The target is a T9SS type A sorting domain-containing protein from Bacteroidota.

Target sequence: MFAKTKTTTFIDNLTVEVDDIVPSPLHVVLLSEDGKICCKTQKLISTASTSFCIEGLSELPYGVYTLQCIQGDEMVECKAVKRV

Starting nanobody, numbered sequentially along its chain: QVQLVESGGGSVQAGGSLRLSCAASGNISSIRVFGWFRQGPGKEREGVASIVKSVGKPYYTDSVKGRFTISQDNAKNTIYLQMNSLKPEDTAMYFCAGQRVFSSRRLLAEDYNYWGRGTQVTVSS

A model of the two together, with the target as the first chain:
């Protein structure tokens, strides 16, 4: 898995860990349970491993979210839970 | 329940263009990837192009790169295939499909859960 969240729960931010560097932008999308885009960002990763923080999530409703990571030909998604 | 309905097929001379449309309706929130597949006379169904719904990233089989363009209009829940510089080898029944799995395998028919009934494209020399 080339990308994952550091934790499975979050309150106002979500840390993403990326294991590999490829010469392609990393697309990160946070989806609500019903599939709506809550956050969408694009990062250019230039180091062998990195983590970065998605901020501004404090106003999201509590519940289950899906984080999608796309880089080059690689795609992965994982779940994250918004808690108090 | 998902319904996919293709349109825009027809007959065209080699070198011509056609644009296919696929209208998606029903509970489409689970769909991660849309794809276009085709099946020529006496041939197996093959993947042509796919698009990742969330980011609009396209993928193409080698034989159509530079000639075909997949796109989407999320407001209309419609997926398009613009087919330029058509060749007789492109003659096939074209199918729209939807995949629930978020994975790197975007052009394998066995990974697709929902299928349209197809639209015929015929390219004459």
């Amino acid at each position: 898995m080339f990308a994952k969240t550091k934790t499975t729960t979050f309150i106002d931010n979500l840390t993403v860990e990326v294991d590999d560097i490829v010469p392609s932008p990393l697309h990160v999308v946070l989806l609500s349970e019903d599939g709506k885009i809550c956050c969408k960002t694009q990062k250019l990763i230039s180091t062998a491993s990195t983590s970065f923080c998605i901020e501004g999530l404090s106003e999201l409703p509590y519940g289950v979210y899906t984080l999608q990571c796309i880089q080059g030909d690689e795609m992965v998604e994982c779940k994250a839970v918004k808690r108090v | 329940q998902v319904q996919l309905v293709e349109s825009g097929g027809g007959s065209v001379q080699a070198g011509g263009s056609l644009r296919l449309s696929c209208a998606a309706s029903g509970n489409i929130s689970s769909i991660r990837v849309f794809g276009w597949f085709r099946q020529g006379p006496g041939k197996e169904r093959e993947g042509v192009a796919s698009i990742v719904k969330s980011v609009g990233k396209p993928y193409y089989t080698d034989s159509v790169k530079g000639r075909f363009t997949i796109s989407q209009d999320n407001a209309k829940n419609t997926i398009y295939l613009q087919m330029n510089s058509l060749k007789p080898e492109d003659t096939a029944m074209y199918f729209c499909a939807g995949q629930r799995v978020f994975s790197s395998r975007r052009l394998l028919a066995e990974d697709y859960n929902y299928w349209g009934r197809g639209t015929q494209v015929t390219v004459s020399s």

All structures and binding changes described here are computed predictions, not measurements.

The first round makes R32Y/F102L in the nanobody. R32, in CDR1, forms a salt bridge with target E77, while F102, in CDR3, lies across target strand residues Q68, I70, M75, V76 and E77. The prediction for the pair is greatly impaired binding, and the starting design remains the current lead. The variant cannot be placed reliably on the target, so its contacts are unknown. It gives up a positive charge and an aromatic ring at once, and this round cannot divide the cost between them.

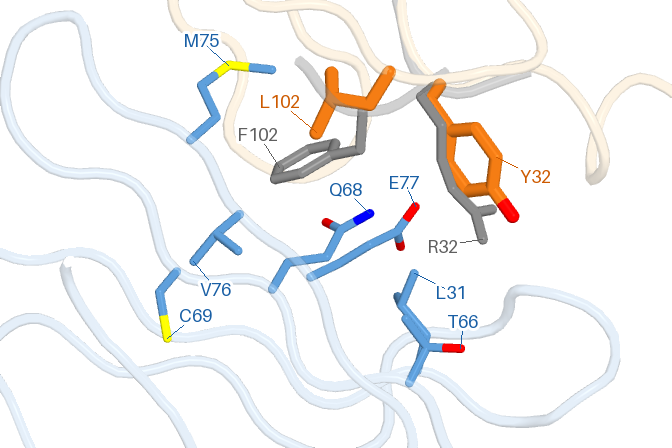
R32Y/F102L laid onto the earlier design's pose near target Q68, M75 and E77, with old side chains in gray, new ones in orange and target residues in blue. Only one of the repeated predictions is pictured each time, with dashes for its possible hydrogen bonds; the text counts only contacts that most of the models share.

Round two tries Y59F/R106K. Binder Y59, in CDR2, hydrogen-bonds to the backbone of target G72; binder R106, in CDR3, bonds to the backbone of target D73 and rests against D73 and M75. Here the predicted binding is about flat, and the pair is not kept. F59 loses its hydrogen bond but leans on target D73, while K106 preserves the backbone bond and the M75 contact. These conservative replacements may retain enough of the original fit to break even.

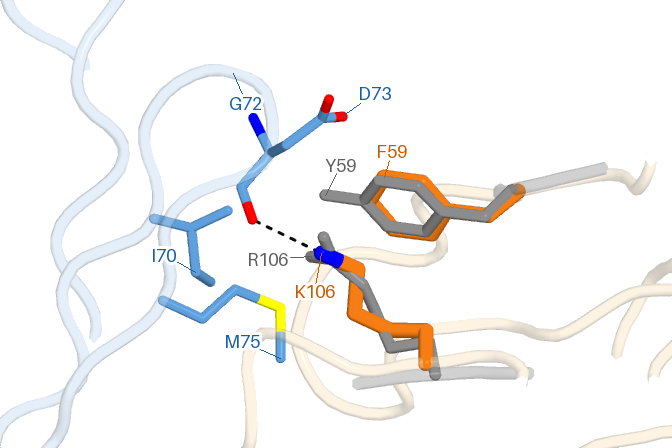
Y59F/R106K beside target I70, G72, D73 and M75.

Round three makes V55I in CDR2, where the valine sits against target I70. Its computed effect is to leave binding much as it is, so the current lead stands. The longer I55 reaches target H27 as well as I70, and binder K57 gains a hydrogen bond to the backbone of target G72. The contacts do not explain why these additions bring no clear benefit.

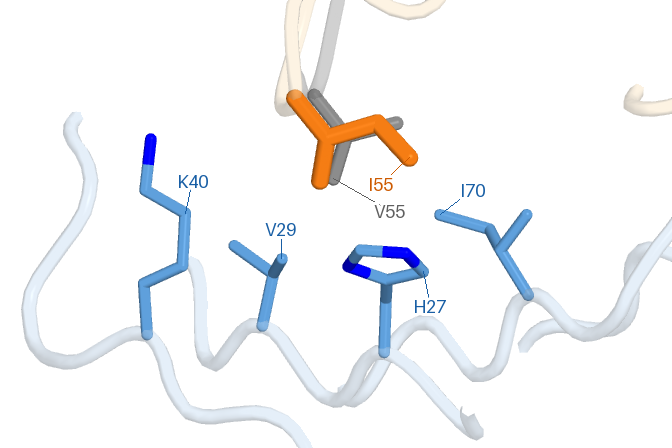
V55I among target H27, V29, K40 and I70.

Round four combines Y59F/S103K, changing the tyrosine that bonds to target G72 and a CDR3 serine that only grazes target M75. The model reports impaired binding, and both substitutions are dropped. No dependable bound arrangement emerges. Since Y59F is tolerated alongside R106K, suspicion falls on the long, charged lysine at 103, although it is not tested alone.

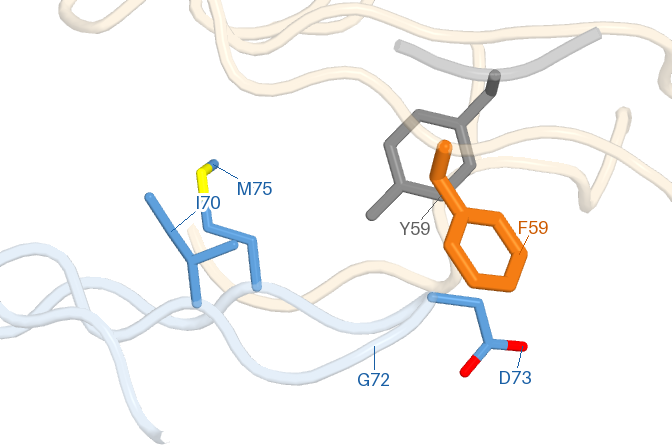
Y59F with target I70, G72, D73 and M75.

Round five introduces S29R/V55E. Binder S29, in CDR1, makes glancing contact with target D34, and V55 rests on target I70. The call is that predicted binding is sharply down, and the current lead is unchanged. The variant's placement is too uncertain to read contacts from. A carboxylate next to the nonpolar target I70 would plausibly be costly, but the arginine may contribute too.

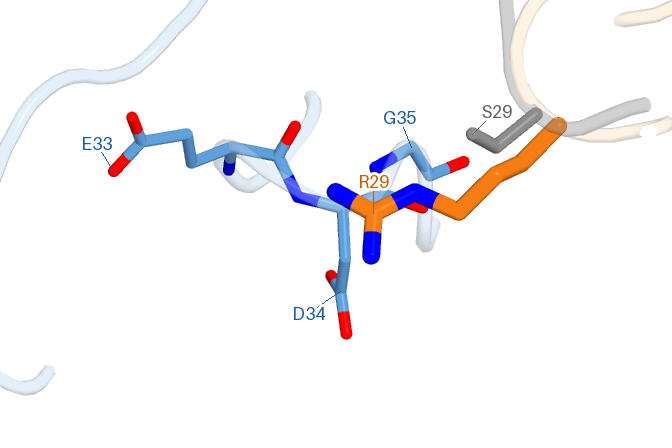
S29R laid onto the earlier design's pose near target E33, D34 and G35.

Round six makes F102N alone, replacing the ring that spans target Q68, I70 and M75 through E77. The substitution is predicted to weaken binding and is set aside. The model settles on no trustworthy complex. A small polar amide is probably a poor cover for the nonpolar surface offered by target I70 and M75.

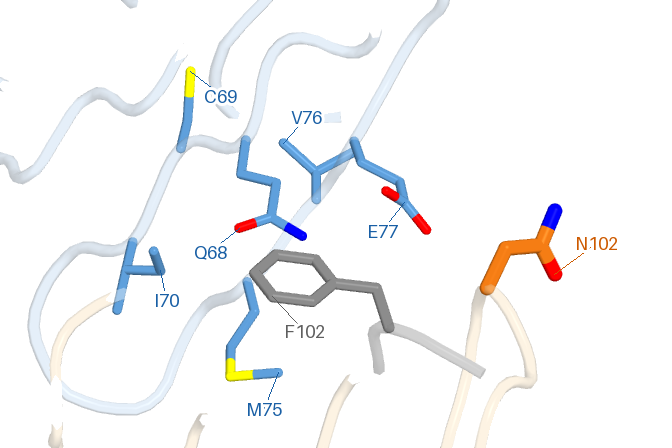
F102N laid onto the earlier design's pose by target Q68, I70, M75, V76 and E77.

Round seven tries S29L, at the serine that brushes target D34. The model returns improved binding, and this variant becomes the current lead. L29 now lies against K36 in a target loop. Lysine has a long hydrocarbon stem beneath its charge, and leucine probably gains a nonpolar contact there that serine is too short and polar to make.

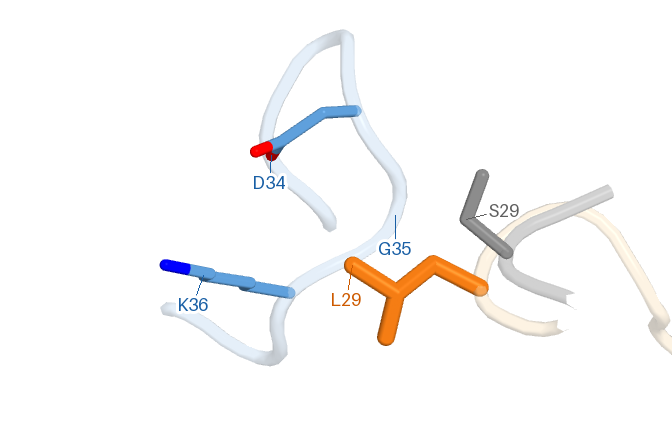
S29L beside target D34, G35 and K36.

Round eight adds F102H/S104W to the design carrying L29. Binder F102 covers its strand patch around target M75, and S104 hydrogen-bonds to the backbone of target D73 and M75. Computed binding falls steeply, and neither substitution is retained. There is no reliable structure to inspect. Histidine makes the ring at 102 more polar, while tryptophan replaces a small hydroxyl-bearing side chain with considerable bulk; either could unsettle CDR3.

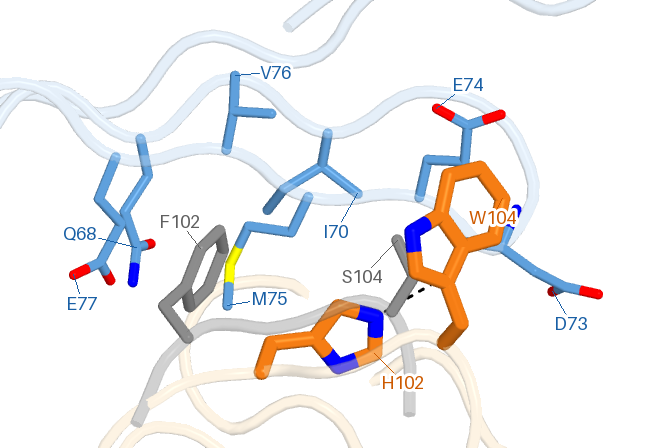
F102H/S104W with target Q68, I70 and D73 through E77.

Round nine makes F102I, again changing the ring that touches target Q68, I70, M75, V76 and E77. The expected effect is to weaken binding, so phenylalanine stays. I102 keeps target Q68, M75 and E77 but loses I70 and V76, and binder R106 no longer presses against target D73. Nonpolar character alone appears insufficient: a side chain that branches close to the backbone may have the wrong shape to span this patch.

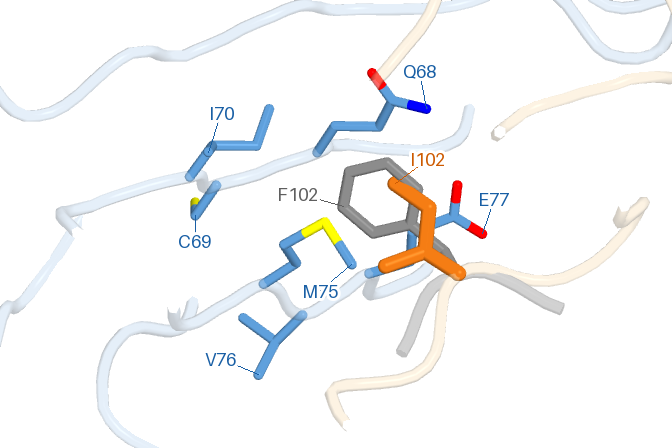
F102I against target Q68, I70, M75, V76 and E77.

Round ten returns to V55I, at the valine touching target I70, now with binder L29 present. The prediction is improved binding, and the current lead becomes S29L/V55I. As before, I55 contacts both target H27 and I70, so its extra carbon plausibly extends the packing. The same substitution is neutral in round three, however, and the contacts do not show why the two backgrounds respond differently.

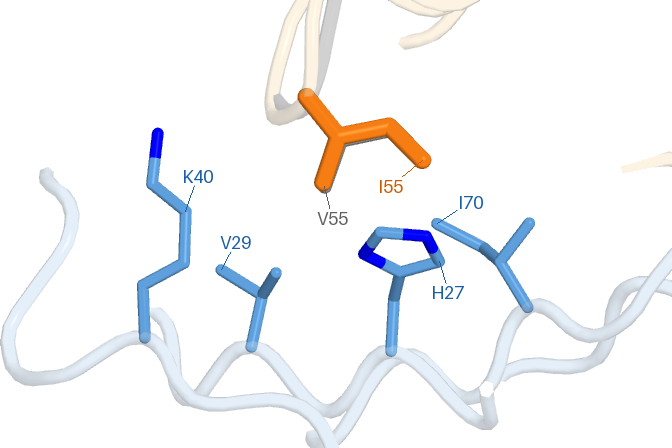
V55I near target H27, V29, K40 and I70.

Round eleven tests F102H by itself, at the phenylalanine lying over target Q68, I70 and M75 through E77. Here modelled binding is far down, and the substitution is rejected. H102 only skims target M75. Binder Y59 gains a contact with target D73, but binder L29 leaves target K36, S104 loses its bond to the target M75 backbone, and R106 loses a salt bridge with target D73. The polar ring seems to sit poorly on this patch, and the scattered losses suggest that position 102 helps seat the whole nanobody.

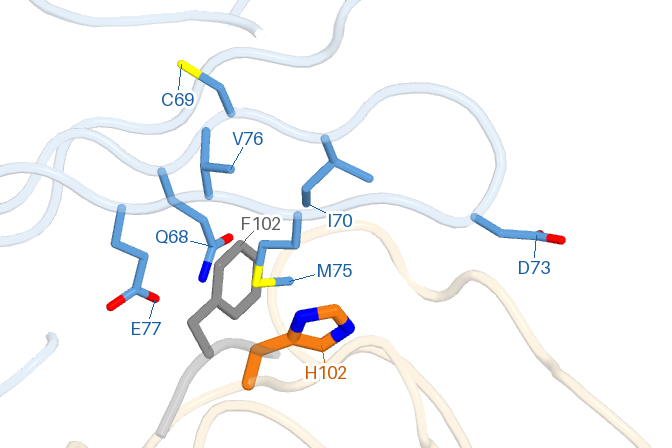
F102H with target Q68, I70, D73, M75, V76 and E77.

Round twelve makes V33I/V101E. Binder V33, in CDR1, scarcely reaches target M75, and V101, in CDR3, has no persistent contact with the target. Together they are predicted to strengthen binding, and both join the current lead. I33 now rests against target M75, whereas E101 still has no stable partner. Closer packing around the methionine is the visible explanation, but an indirect effect of the glutamate is possible, and neither substitution can be credited separately.

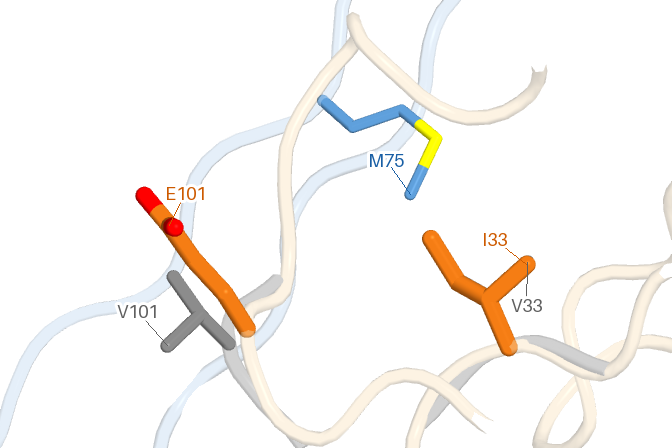
V33I/V101E with target M75.

Round thirteen tries I31V, shortening a CDR1 residue that makes no lasting target contact. The model indicates essentially unaltered binding, and I31 is kept. V31 likewise stays out of the interface, although binder L29 picks up a contact with target G35. A small change at a position that does not engage the target probably has little to act on.

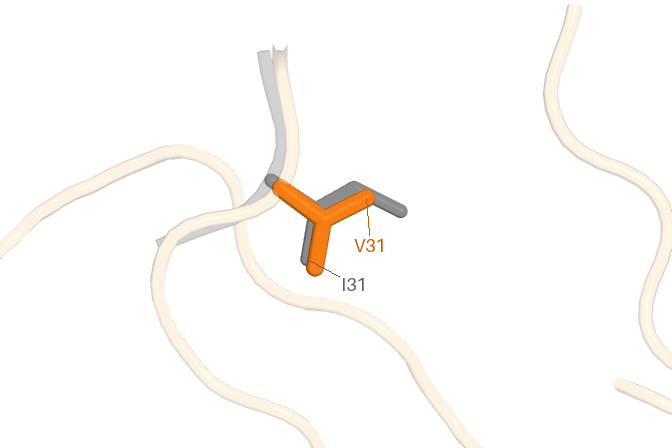
I31V, with no target residue close enough to be drawn.

Round fourteen pairs Q99K/F102L. Binder Q99, in CDR3, has no consistent target partner, while F102 spans the patch from target Q68 and I70 across to E77. The call for predicted binding is roughly flat, so the current lead stands. K99 makes no steady contact, and L102 holds target Q68, I70, M75 and E77, losing V76. Elsewhere, binder L29 shifts from target K36 to G35 and binder R32 meets target L31, while binder I33 and K57 part from target M75 and G72, respectively. Leucine may be tolerated here because it is nonpolar and, unlike isoleucine, still reaches target I70.

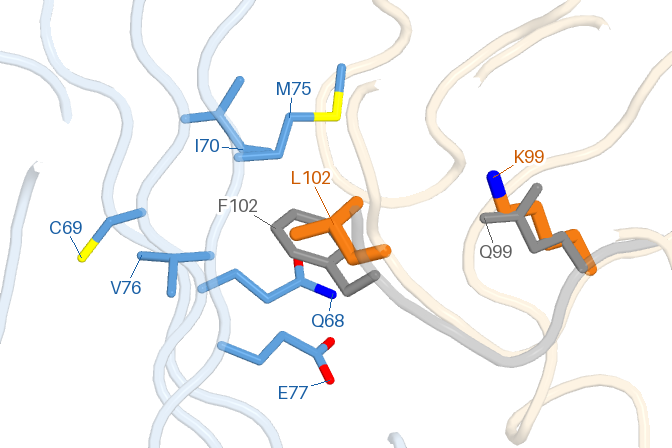
Q99K/F102L with target Q68, I70, M75, V76 and E77.

Round fifteen makes R106L. In the current lead this arginine engages target D73 through packing, a salt bridge and a hydrogen bond to its backbone. The computed effect is to weaken binding, and the arginine is retained. L106 touches only target M75, and binder S104 loses its bonds to the target backbone. Binder R32 gains contact with target L31, and K57 trades packing on target G72 for a backbone hydrogen bond. Given the earlier tolerance of lysine, position 106 appears to need a long, positively charged hydrogen-bond donor facing the acidic loop.

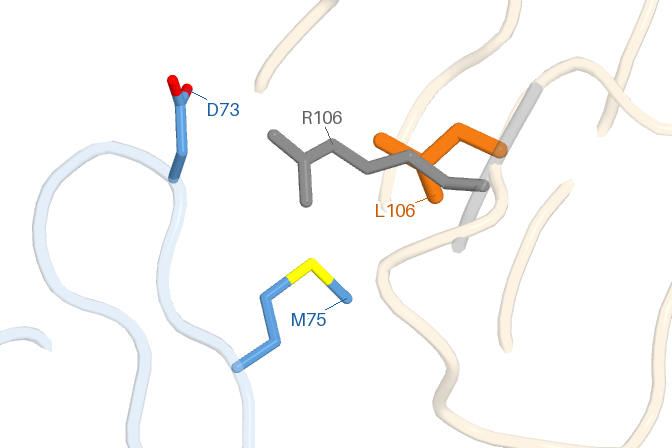
R106L beside target D73 and M75.

Round sixteen tries R32K/F102L, altering the salt-bridge partner of target E77 and the ring on the adjoining strand patch. The model predicts impaired binding, and the pair is discarded. K32 still bridges to target E77 and also touches target L31, while L102 keeps target Q68, I70, M75 and E77. Target M75 loses binder I33 and gains binder Y59. Because F102L is tolerated alongside Q99K, this round and the first both point toward a preference for arginine at 32, though neither isolates it. Its broad guanidinium group may offer a geometry that lysine cannot match.

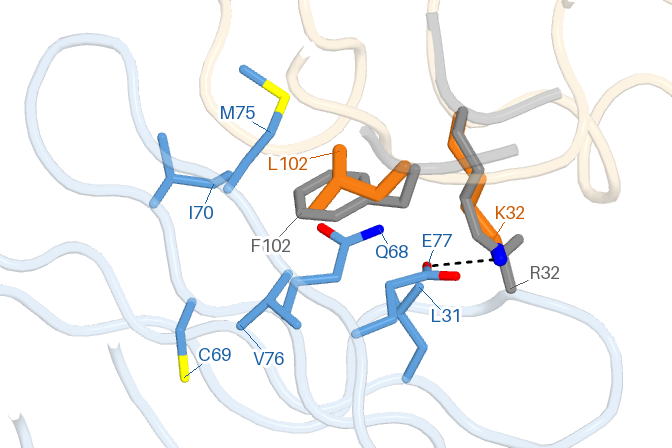
R32K/F102L with target L31, Q68, I70, M75 and E77.

Round seventeen isolates Q99K, at the glutamine with no regular target contact. Predicted binding comes out about level, and the substitution is not adopted. K99 finds no lasting partner either. Binder L29 gains contact with target D34, while binder K57 and Y59 lose their interactions with target G72, and S104 loses its bond to target D73. The contacts do not explain why those losses cost so little, but the result makes it less likely that K99 masks a large penalty from F102L in round fourteen.

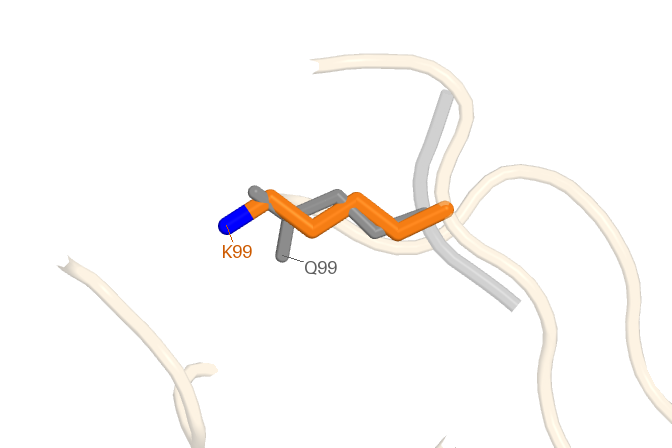
Q99K, with no target residue near enough to be shown.

Round eighteen makes F102V, at the ring covering target Q68, I70, M75, V76 and E77. Its modelled effect is to weaken binding, and phenylalanine remains. V102 holds target M75 through E77 but no longer reaches Q68 or I70. Binder S104 exchanges its bond to target D73 for one to E74, Y59 loses its bond to target G72, and R106 stops packing against target D73. Like isoleucine, valine branches near the backbone, and it appears too short to bridge the target's strands.

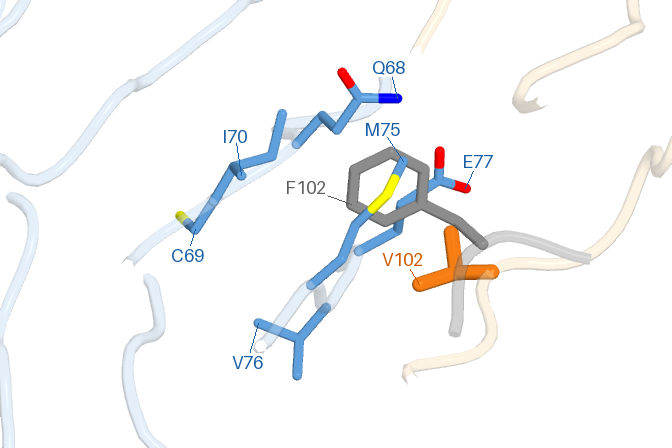
F102V against target Q68, I70, M75, V76 and E77.

The best design overall is the lead from round twelve, carrying S29L/V33I/V55I/V101E. It is predicted to bind far better than the starting nanobody, with moderate confidence in the modelled interface.

Final sequence: QVQLVESGGGSVQAGGSLRLSCAASGNILSIRIFGWFRQGPGKEREGVASIVKSIGKPYYTDSVKGRFTISQDNAKNTIYLQMNSLKPEDTAMYFCAGQREFSSRRLLAEDYNYWGRGTQVTVSS

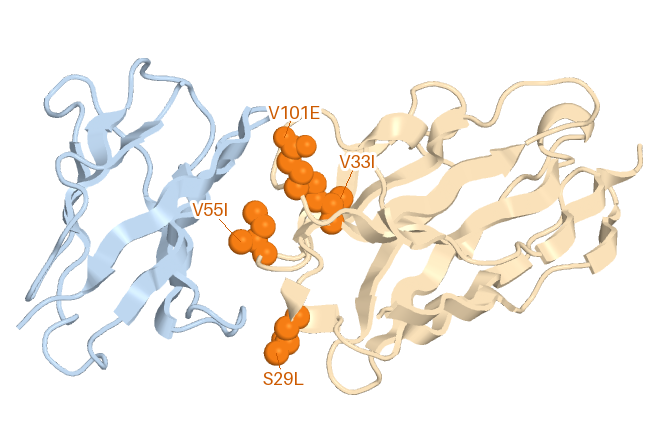
The whole final complex, with the target in pale blue, the binder in pale orange and the side chains that differ from the start as orange spheres.

The predictions favor a binder that covers the target's strand surface around Q68, I70 and M75 through E77 with a large nonpolar side chain at position 102. Phenylalanine gives the fullest coverage, and leucine is tolerated in one setting. Polar contacts flank this center: arginine at binder position 32 pairs with target E77, and a positively charged donor at 106 engages target D73. Binder S104 and Y59 bond to the nearby target backbone, although the tyrosine hydroxyl appears dispensable in at least one combination. Binder V52, on target M75, and S54, at target V29, K40 and Q68, also belong to the interface but are untested.

The predicted gains accompany modestly larger nonpolar side chains around that center: leucine at binder position 29 against target K36, isoleucine at 55 against target H27 and I70 once L29 is present, and isoleucine at 33 against target M75, introduced together with E101. The predictions disfavor polar or beta-branched residues at 102 and leucine at 106. On the less direct evidence of paired substitutions, they also argue against replacing binder R32, and for caution with arginine at 29, glutamate at 55, lysine at 103 and tryptophan at 104.